The target is a DNA-directed RNA polymerase subunit alpha C-terminal domain-containing protein from Streptosporangium.

Target sequence (residues cited without a prefix): MTPSDSPSDTNYARVPIEELGLTVRAYAPLKRAGINTYGELIAHSEQDLLAIDRNSPRYVEEVKRQLAAIGLSLQQPPAPPH

Starting antibody Fv (heavy chain H:, light chain L:, each numbered sequentially): VH: QVQLQESGPGLVKPSETLSLTCTVSGGSISDNGYTWGWIRQPPGKGLEWIGSILFSGNTFYNPSLKSRVTISVDTSKNQFSLKMNSMTAADTAVYYCARNGFLYDRSRRRLYLSAFDYWGQGTLVTVSS VL: QSALTQPPSVSGAPGQRVAISCTGSSANVGSLSYVHWYQQLPRTAPKLLIYGNDKRPSGVPDRFSGSQSGTSASLVITGLQPEDEADYFCQSTDNSGTTAVFGTGTKVTVL

In silico complex, binder last:
């Protein structure tokens, strides 16, 4: 059991990606790439996910949308210097 | 044991930008389950959360400060940083960096910020002409 | 800006029991799902004392205890010691969970 504020709560990074409610079109490429948890998923940039399945890039928009609904986003590129 | 240390200038002129860096040692900023936060305390007053960041660059900001705050992370240097624009005398405070938990409430299907378990020693920032 | 309400000060003699309240509202802070407590000794950084309403990190004496009910939480110090003289802050989140909110702070004085 991960230490938490409540027995039912868990470390965000260990949450299975199944909790996002993705369609099979999005779920399958992520599982093929070995991406199983929220922590693993947000360690990837949009470009990284596009490289997994170049023939069907639309799943990345679904992933971004479902992450945004829970306050997450894919890995951000470094901010450019200003 | 995880340790955090703030660095940056102690004096900032009015209207200019504060820039602080927090260096993490004894642990990795990429460790799962945590966010990395900034909290300030004006002399003799209470604590105010400024914002927190995940290793991936995902940020959470105090809505009252959001328009002038940027938090960033550099995982290769094991550091995270604060920039705060348009400083005024009201921004004079001790600035702390800290690590906080980030948890998933399964019943609400929602992420939430938890406790700040490790703190830096703090650095006083004075805004003065 | 939102804050949790605490009494400004409490005091007690050595060996006595003191309690510090922390209250929120359903409009700003919800029902205080999880409340954390910090001790701040003079000129030092805050230190985590209680997390998740009632849990003590390793090294925190069992004379410190926390509880939560409804819109209110409480920190209790039994067997008050001179070294307990400090400022104490509660902390929770807003209703979204993604804004951290601190209490106004309580100064504990040991007589």
């Amino acid at each position: 059991m991960t230490p938490s504020d409540s027995p039912s709560d868990t470390n965000y990074a260990r949450v299975p990606i199944e909790e996002l409610g993705l369609t099979v079109r999005a779920y399958a490429p992520l599982k093929r790439a070995g991406i199983n948890t929220y922590g693993e998923l947000i360690a990837h940039s949009e470009q990284d996910l596009l490289a997994i399945d170049r023939n069907s890039p639309r799943y990345v928009e679904e992933v971004k949308r479902q992450l945004a609904a829970i306050g997450l986003s894919l890995q951000q590129p470094p901010a450019p210097p200003h | 044991q995880v340790q955090l240390q703030e660095s940056g200038p102690g004096l900032v002129k009015p209207s200019e930008t504060l820039s602080l860096t927090c260096t993490v040692s004894g642990g990795s900023i990429s460790d799962n389950g945590y966010t990395w936060g900034w909290i300030r305390q004006p002399p003799g007053k209470g604590l105010e959360w400024i914002g927190s960041i995940l290793f991936s660059g995902n940020t959470f900001y105090n809505p009252s400060l959001k328009s002038r705050v940027t938090i960033s992370v550099d995982t290769s240097k094991n550091q995270f940083s604060l920039k705060m624009n348009s400083m005024t005398a009201a921004d004079t405070a001790v600035y702390y960096c800290a690590r906080n938990g980030f948890l998933y409430d399964r019943s609400r299907r929602r992420l939430y910020l938890s406790a700040f378990d490790y703190w830096g020693q703090g650095t006083l920032v004075t805004v003065s002409s | 800006q939102s804050a949790l309400t605490q009494p400004p000060s409490v005091s007690g003699a050595p060996g006595q029991r003191v309690a510090i309240s922390c209250t929120g509202s359903s409009a700003n802070v919800g029902s205080l799902s999880y409340v954390h407590w910090y001790q701040q000794l003079p000129r030092t950084a805050p230190k985590l004392l209680i997390y998740g309403n009632d849990k003590r990190p390793s090294g925190v004496p069992d004379r410190f205890s926390g509880s939560q009910s409804g819109t209110s939480a409480s920190l209790v110090i039994t067997g008050l010691q001179p070294e307990d003289e400090a400022d104490y802050f509660c902390q929770s989140t807003d209703n979204s969970g993604t804004t951290a909110v601190f209490g106004t702070g309580t100064k504990v004085t040991v007589l």

Binding was never measured; every structure and outcome here is a computational prediction.

## Mutant 1: CDR-H3 and CDR-L1

H:Leu111Trp/H:Tyr112Thr/L:Tyr34Trp gives a large predicted loss against the starting design. Both tyrosines hydrogen-bond to Asp9, and neither successor keeps a stable contact. The bulkier H:Trp111 retains Tyr12 and Ile70 but trades Leu72 for Tyr38, and the antibody docks differently. The replacements' individual effects cannot be separated.

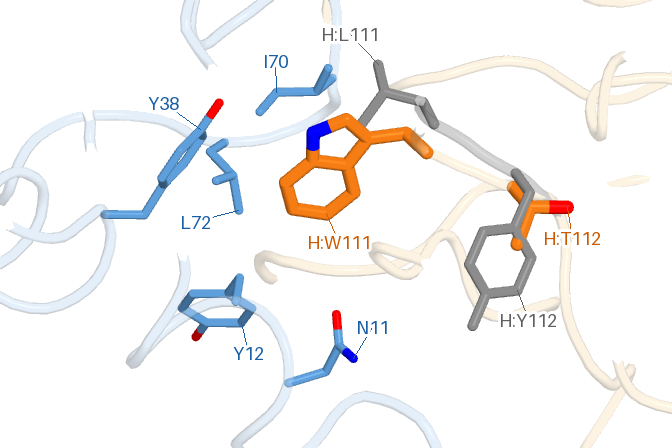
H:Leu111Trp/H:Tyr112Thr near Tyr12, Tyr38, Ile70 and Leu72, with the old binder overlaid on the new pose, old side chains gray, new ones orange and target residues blue. The close-ups each come from a single predicted structure, whose polar contacts are dashed; some don't hold up in repeat predictions, and the text doesn't count them.

## Mutant 2: Aspartate at H:112

H:Tyr112Asp brings a predicted loss. The ring contact and hydrogen bond with Asp9 disappear, and the binder shifts. A carboxylate is probably a poor neighbour for this acidic target loop.

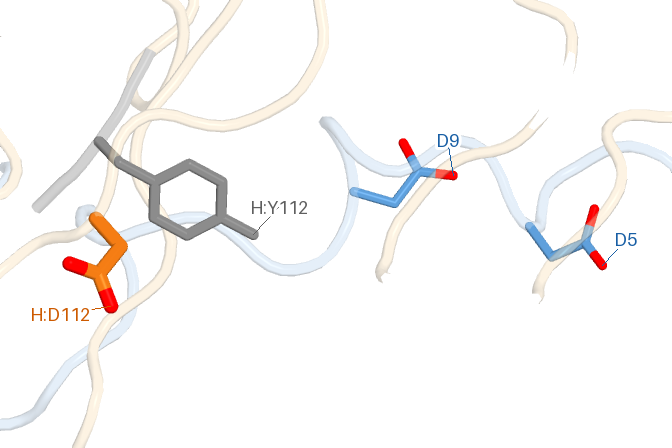
H:Tyr112Asp with Asp5 and Asp9.

## Mutant 3: A hydroxyl at H:55

The result of H:Phe55Tyr is a predicted loss. Phenylalanine rests against the helical residues Ile42 and Ala43, whereas tyrosine only grazes Tyr12, Gly39 and Ala43. This nonpolar patch seems to accommodate the added hydroxyl poorly.

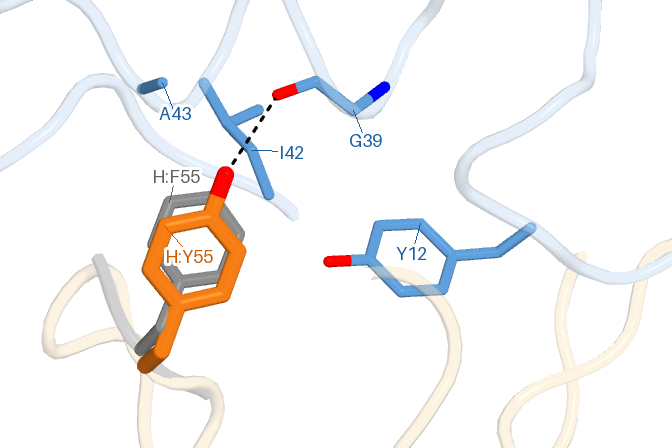
H:Phe55Tyr with Tyr12, Gly39, Ile42 and Ala43.

## Mutant 4: Leucine at H:102

H:Phe102Leu yields a predicted gain and becomes the current lead. Leucine preserves the main-chain hydrogen bond and packing with Tyr12 while giving up Leu72. Elsewhere, H:Tyr34 meets Met1 and H:Ser114 releases Asp5. The smaller side chain may fit more easily, though the contacts offer no clear explanation.

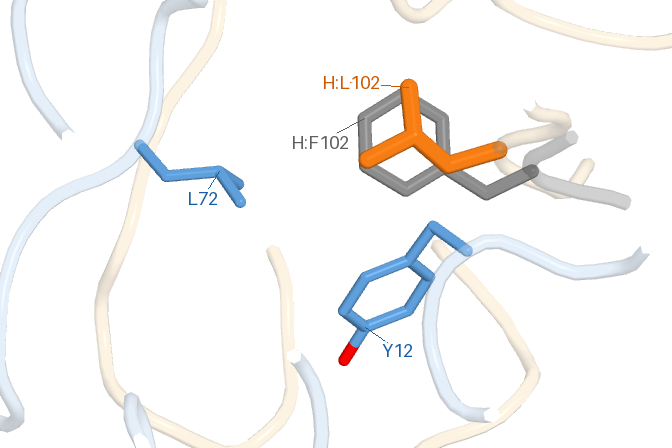
H:Phe102Leu with Tyr12 and Leu72.

## Mutant 5: Asparagine at L:34

L:Tyr34Asn leaves the prediction essentially unchanged and is not adopted. Tyrosine lies against Asp5 and Ser6 and hydrogen-bonds to the latter; asparagine holds neither. These contacts may be dispensable, or offset as H:Asp117 and L:Leu48 reach Pro3.

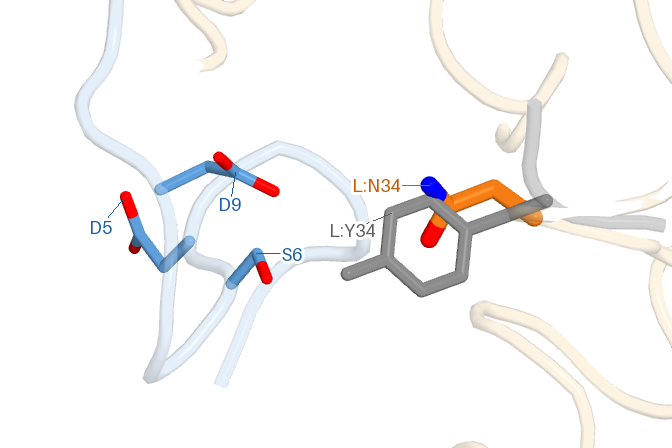
L:Tyr34Asn with Asp5, Ser6 and Asp9.

## Mutant 6: Across the heavy-chain loops

With H:Gly33Ile/H:Asn58Thr/H:Leu102Phe comes a large predicted loss. H:Ile33 keeps its backbone bond to Asn11. H:Thr58 still bonds to Ser73 but lacks asparagine's hold on Leu72 and on the Gly71 and Ser73 backbone, and the binder shifts. The shorter reach of threonine and the reversal of the favorable H:102 replacement may both contribute.

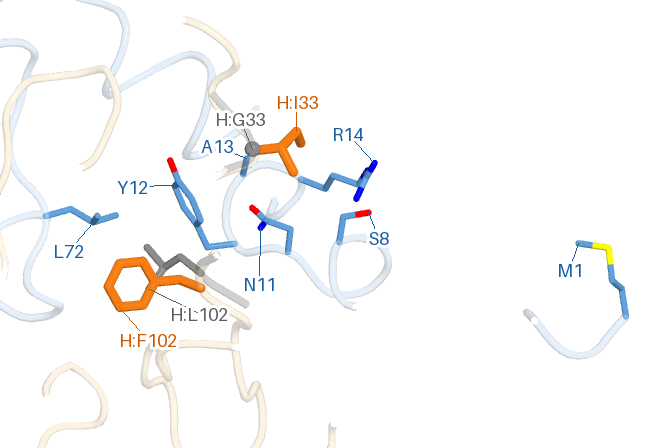
H:Gly33Ile/H:Leu102Phe with Asn11, Tyr12 and Leu72.

## Mutant 7: CDR-H2 and H:105

H:Ser56Gly/H:Gly57Leu/H:Asp105Glu produces a predicted loss. H:Gly56 lacks serine's contact with Ile42 and main-chain bond to Gln76, and H:Phe55 leaves its helical patch. H:Leu57 now lies against Gln75 and Gln76, apparently without compensating, while H:Glu105 keeps a negative charge beside Asp9.

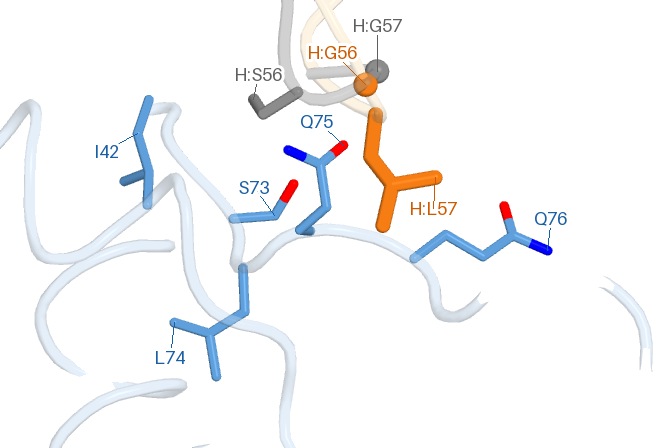
H:Ser56Gly/H:Gly57Leu with Ile42, Gln75 and Gln76.

## Mutant 8: Glycine at H:103

H:Leu103Gly registers a predicted loss. Leucine nestles among Ser4, Asp5 and Asn11, while glycine merely brushes Thr10, Asn11 and Tyr12. The binder moves, and H:Gly33 and H:Tyr34 lose their bonds to Asn11 and Met1. Leucine may help seat the target's N-terminal segment.

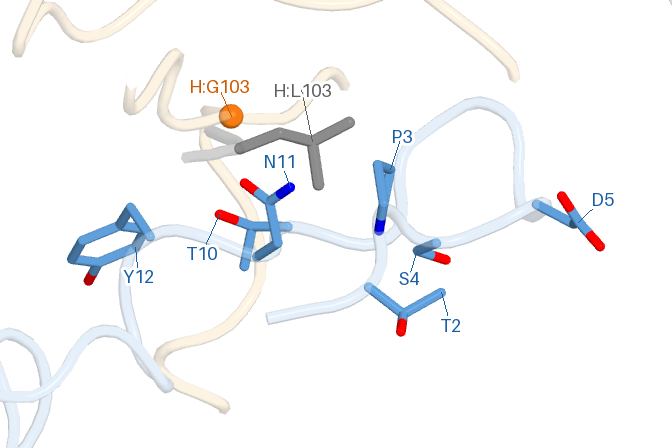
H:Leu103Gly with Ser4, Asp5, Thr10 and Asn11.

## Mutant 9: H:34, H:56 and H:106

For H:Tyr34Ala/H:Ser56Arg/H:Arg106Pro, the predicted loss is large. Alanine abandons Met1 and Thr2, and proline exchanges the Glu19 salt bridge for contact with Ser8 and Asp9. H:Arg56 covers Ile42 and Ala43 as H:Phe55 loses them, suggesting competition for that patch. Any of these changes could be costly.

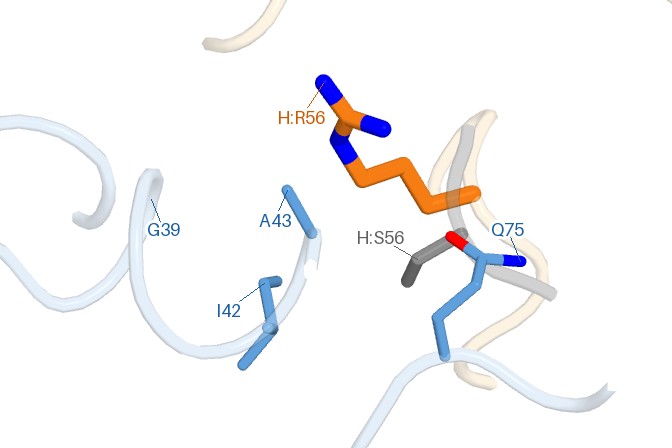
H:Ser56Arg with Ile42, Ala43 and Gln75.

## Mutant 10: Leucine at H:104

H:Tyr104Leu leads to a predicted loss. The main-chain bond to Thr10 and the contact with Val15 survive, but packing and hydrogen bonding with Glu19 do not. Hydrophobic bulk thus appears to do only part of tyrosine's job.

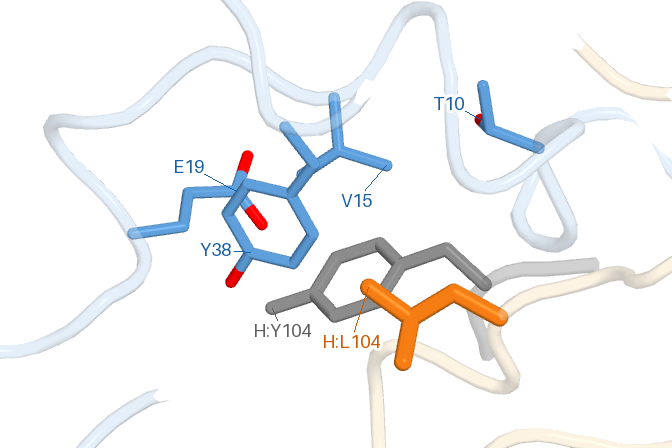
H:Tyr104Leu with Thr10, Val15 and Glu19.

## Mutant 11: Two aromatics and L:52

H:Phe55Met/H:Tyr104Ile/L:Gly52Arg shows a large predicted loss. In a shifted pose, methionine lets go of Ile42 and Ala43, and isoleucine keeps Thr10 and Val15 but misses Glu19. L:52 stays at the margin, its arginine skimming Pro3, Ser6 and Asp9. The result agrees with the earlier single replacements of both aromatics.

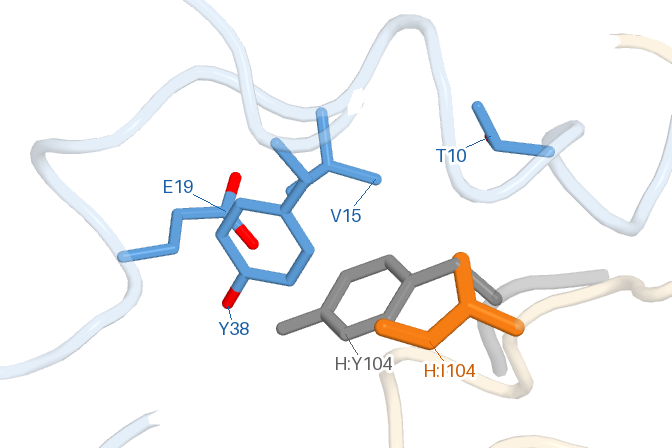
H:Tyr104Ile with Thr10, Val15 and Glu19.

## Mutant 12: Two glycines and H:103

Combining H:Gly57Tyr/H:Leu103Ile/L:Gly52Ala gives a predicted loss. H:Tyr57 gains contact with Gln76 and Pro78, while L:Ala52 has no lasting partner. H:Ile103 meets Thr10 instead of Ser4, Asp5 and Asn11, the binder shifts, and H:Tyr34 releases Met1 and Thr2. As with glycine at H:103, a poorly seated N-terminus is a possible cause.

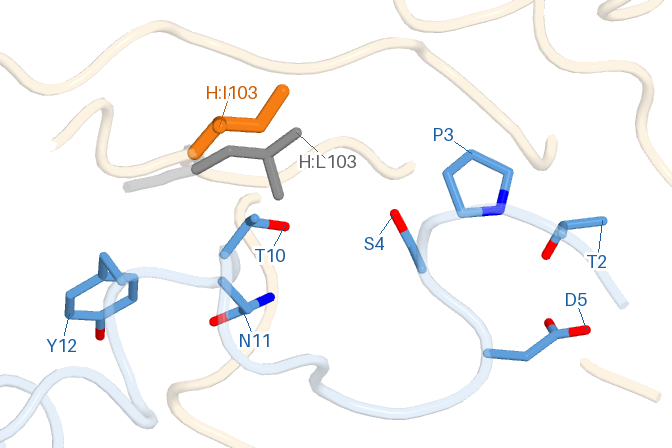
H:Leu103Ile with Ser4, Asp5, Thr10 and Asn11.

## Mutant 13: Three polar positions

H:Ser56Asn/H:Asp105Ser/L:Thr93Arg delivers a predicted gain, and all three replacements enter the current lead. H:Asn56 keeps serine's contacts and adds hydrogen bonds to the backbone of Ile42 and Ser73, a role that suits an amide. H:Ser105 removes a negative charge near Asp9. Neither residue at L:93 engages the target steadily. Added bonds and reduced repulsion are both plausible causes, but neither is tested alone.

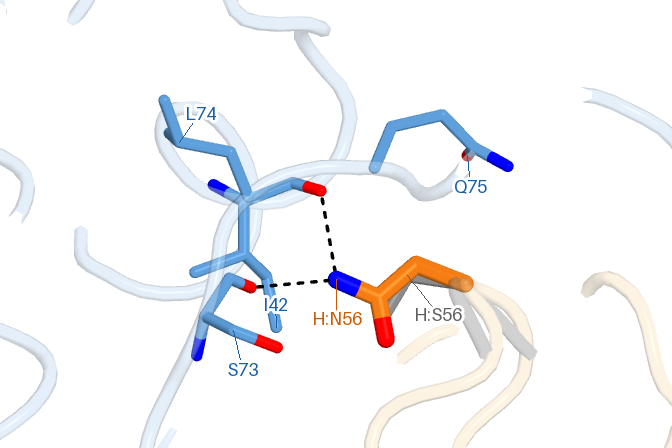
H:Ser56Asn with Ile42, Ser73 and Gln75.

## Mutant 14: H:54, H:112 and L:51

H:Leu54Gly/H:Tyr112Ile/L:Tyr51Leu incurs a large predicted loss. Glycine gives up Tyr12, isoleucine cannot supply tyrosine's hydrogen bond to Asp9, and the framework position L:51 loses Pro3. Losses at these separate sites may add up.

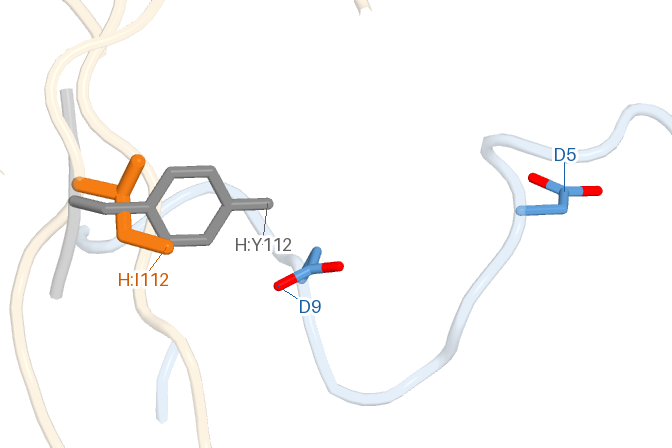
H:Tyr112Ile with Asp5 and Asp9.

## Mutant 15: Glutamate at H:104

H:Tyr104Glu alone causes a large predicted loss. The complex cannot be modelled reliably, so its contacts are unknown. Putting a carboxylate where tyrosine touches Val15 and donates a hydrogen bond to Glu19 would be expected to sacrifice packing and introduce repulsion.

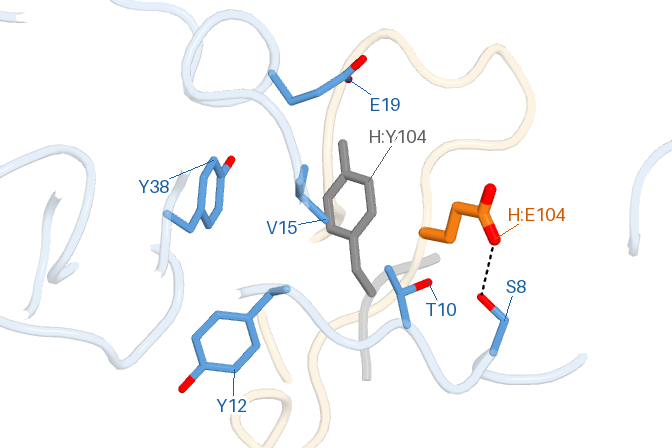
H:Tyr104Glu with Thr10, Val15 and Glu19.

## Mutant 16: H:54, H:103 and L:51

H:Leu54Ser/H:Leu103Phe/L:Tyr51Thr amounts to a predicted loss. Serine scarcely reaches Tyr12, phenylalanine keeps Ser4 but swaps Asp5 for Thr10 and Asn11, and threonine retains Pro3. H:Tyr104 also loses its Glu19 bond. Thinner packing around Tyr12 may contribute, as in mutant 14.

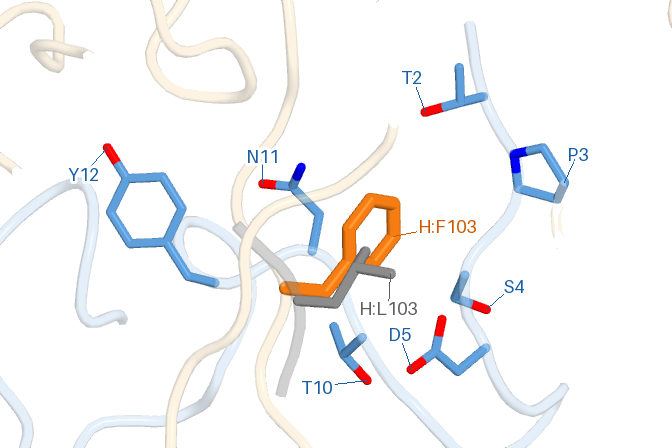
H:Leu103Phe with Ser4, Asp5, Thr10 and Asn11.

## Mutant 17: Proline at L:34

L:Tyr34Pro is predicted to be about neutral, and the current lead stands. Proline drops tyrosine's contacts with Asp5 and Ser6. Together with the asparagine result, this suggests that they matter little. H:Tyr104 loses its Glu19 bond here too, so that bond alone may not explain the preference for tyrosine at H:104.

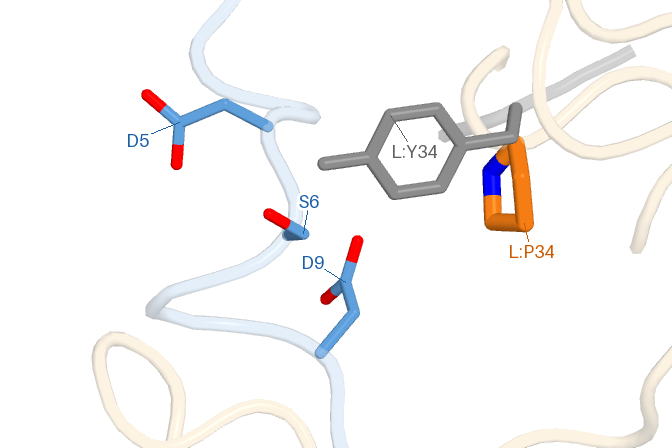
L:Tyr34Pro with Asp5, Ser6 and Asp9.

## Mutant 18: CDR-H3 and L:51

H:Asn100Arg/H:Leu111Gly/L:Tyr51Val results in a large predicted loss. Arginine loses a faint contact with Thr2, glycine forfeits leucine's packing against Ile70 and Leu72, and L:51 switches from Pro3 to Asp5. Uncovering the hydrophobic patch is a likely contributor, though it is not isolated.

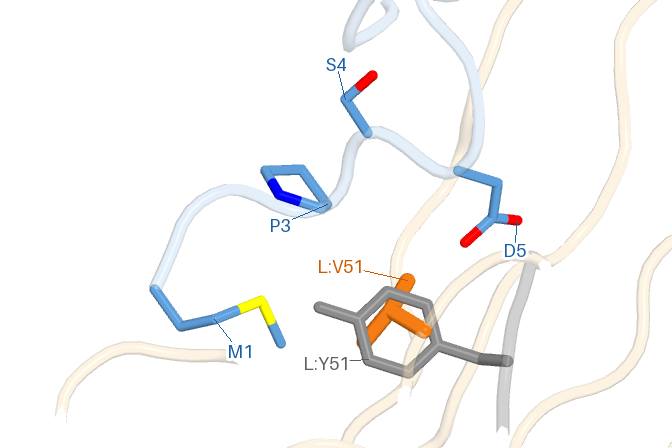
L:Tyr51Val with Pro3 and Asp5.

## The resulting design

The best design is mutant 13, which carries H:Ser56Asn/H:Phe102Leu/H:Asp105Ser/L:Thr93Arg. It shows a large predicted gain over the start, and its interface is modelled with confidence.

Final sequence: VH: QVQLQESGPGLVKPSETLSLTCTVSGGSISDNGYTWGWIRQPPGKGLEWIGSILFNGNTFYNPSLKSRVTISVDTSKNQFSLKMNSMTAADTAVYYCARNGLLYSRSRRRLYLSAFDYWGQGTLVTVSS VL: QSALTQPPSVSGAPGQRVAISCTGSSANVGSLSYVHWYQQLPRTAPKLLIYGNDKRPSGVPDRFSGSQSGTSASLVITGLQPEDEADYFCQSRDNSGTTAVFGTGTKVTVL

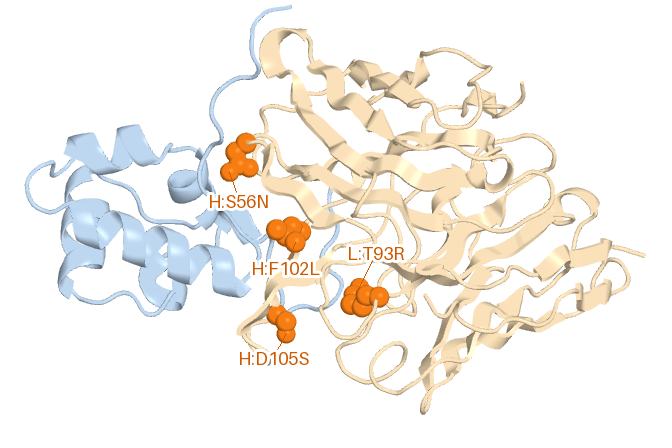
The whole final complex, with the target pale blue, the binder pale orange and side chains that differ from the start as orange spheres.

## What the target wants

The predictions favor an interface carried by CDR-H2 and CDR-H3. Single replacements support phenylalanine at H:55 against Ile42 and Ala43, leucine at H:102 against Tyr12, and leucine at H:103 along the N-terminal segment. They also support tyrosines at H:104, spanning Val15 and Glu19, and at H:112, beside Asp9.

Combined replacements suggest, less directly, leucines at H:54 and H:111 to cover Tyr12, Ile70 and Leu72, and asparagines at H:56 and H:58 to bond with the target backbone. They likewise point to arginine at H:106 opposite Glu19 and a small neutral residue at H:105. L:34 is more permissive, accepting asparagine or proline.

The predictions disfavor acidic side chains near Asp9 or Glu19, a hydroxyl on the H:55 ring, and trimming the interface leucines to glycine.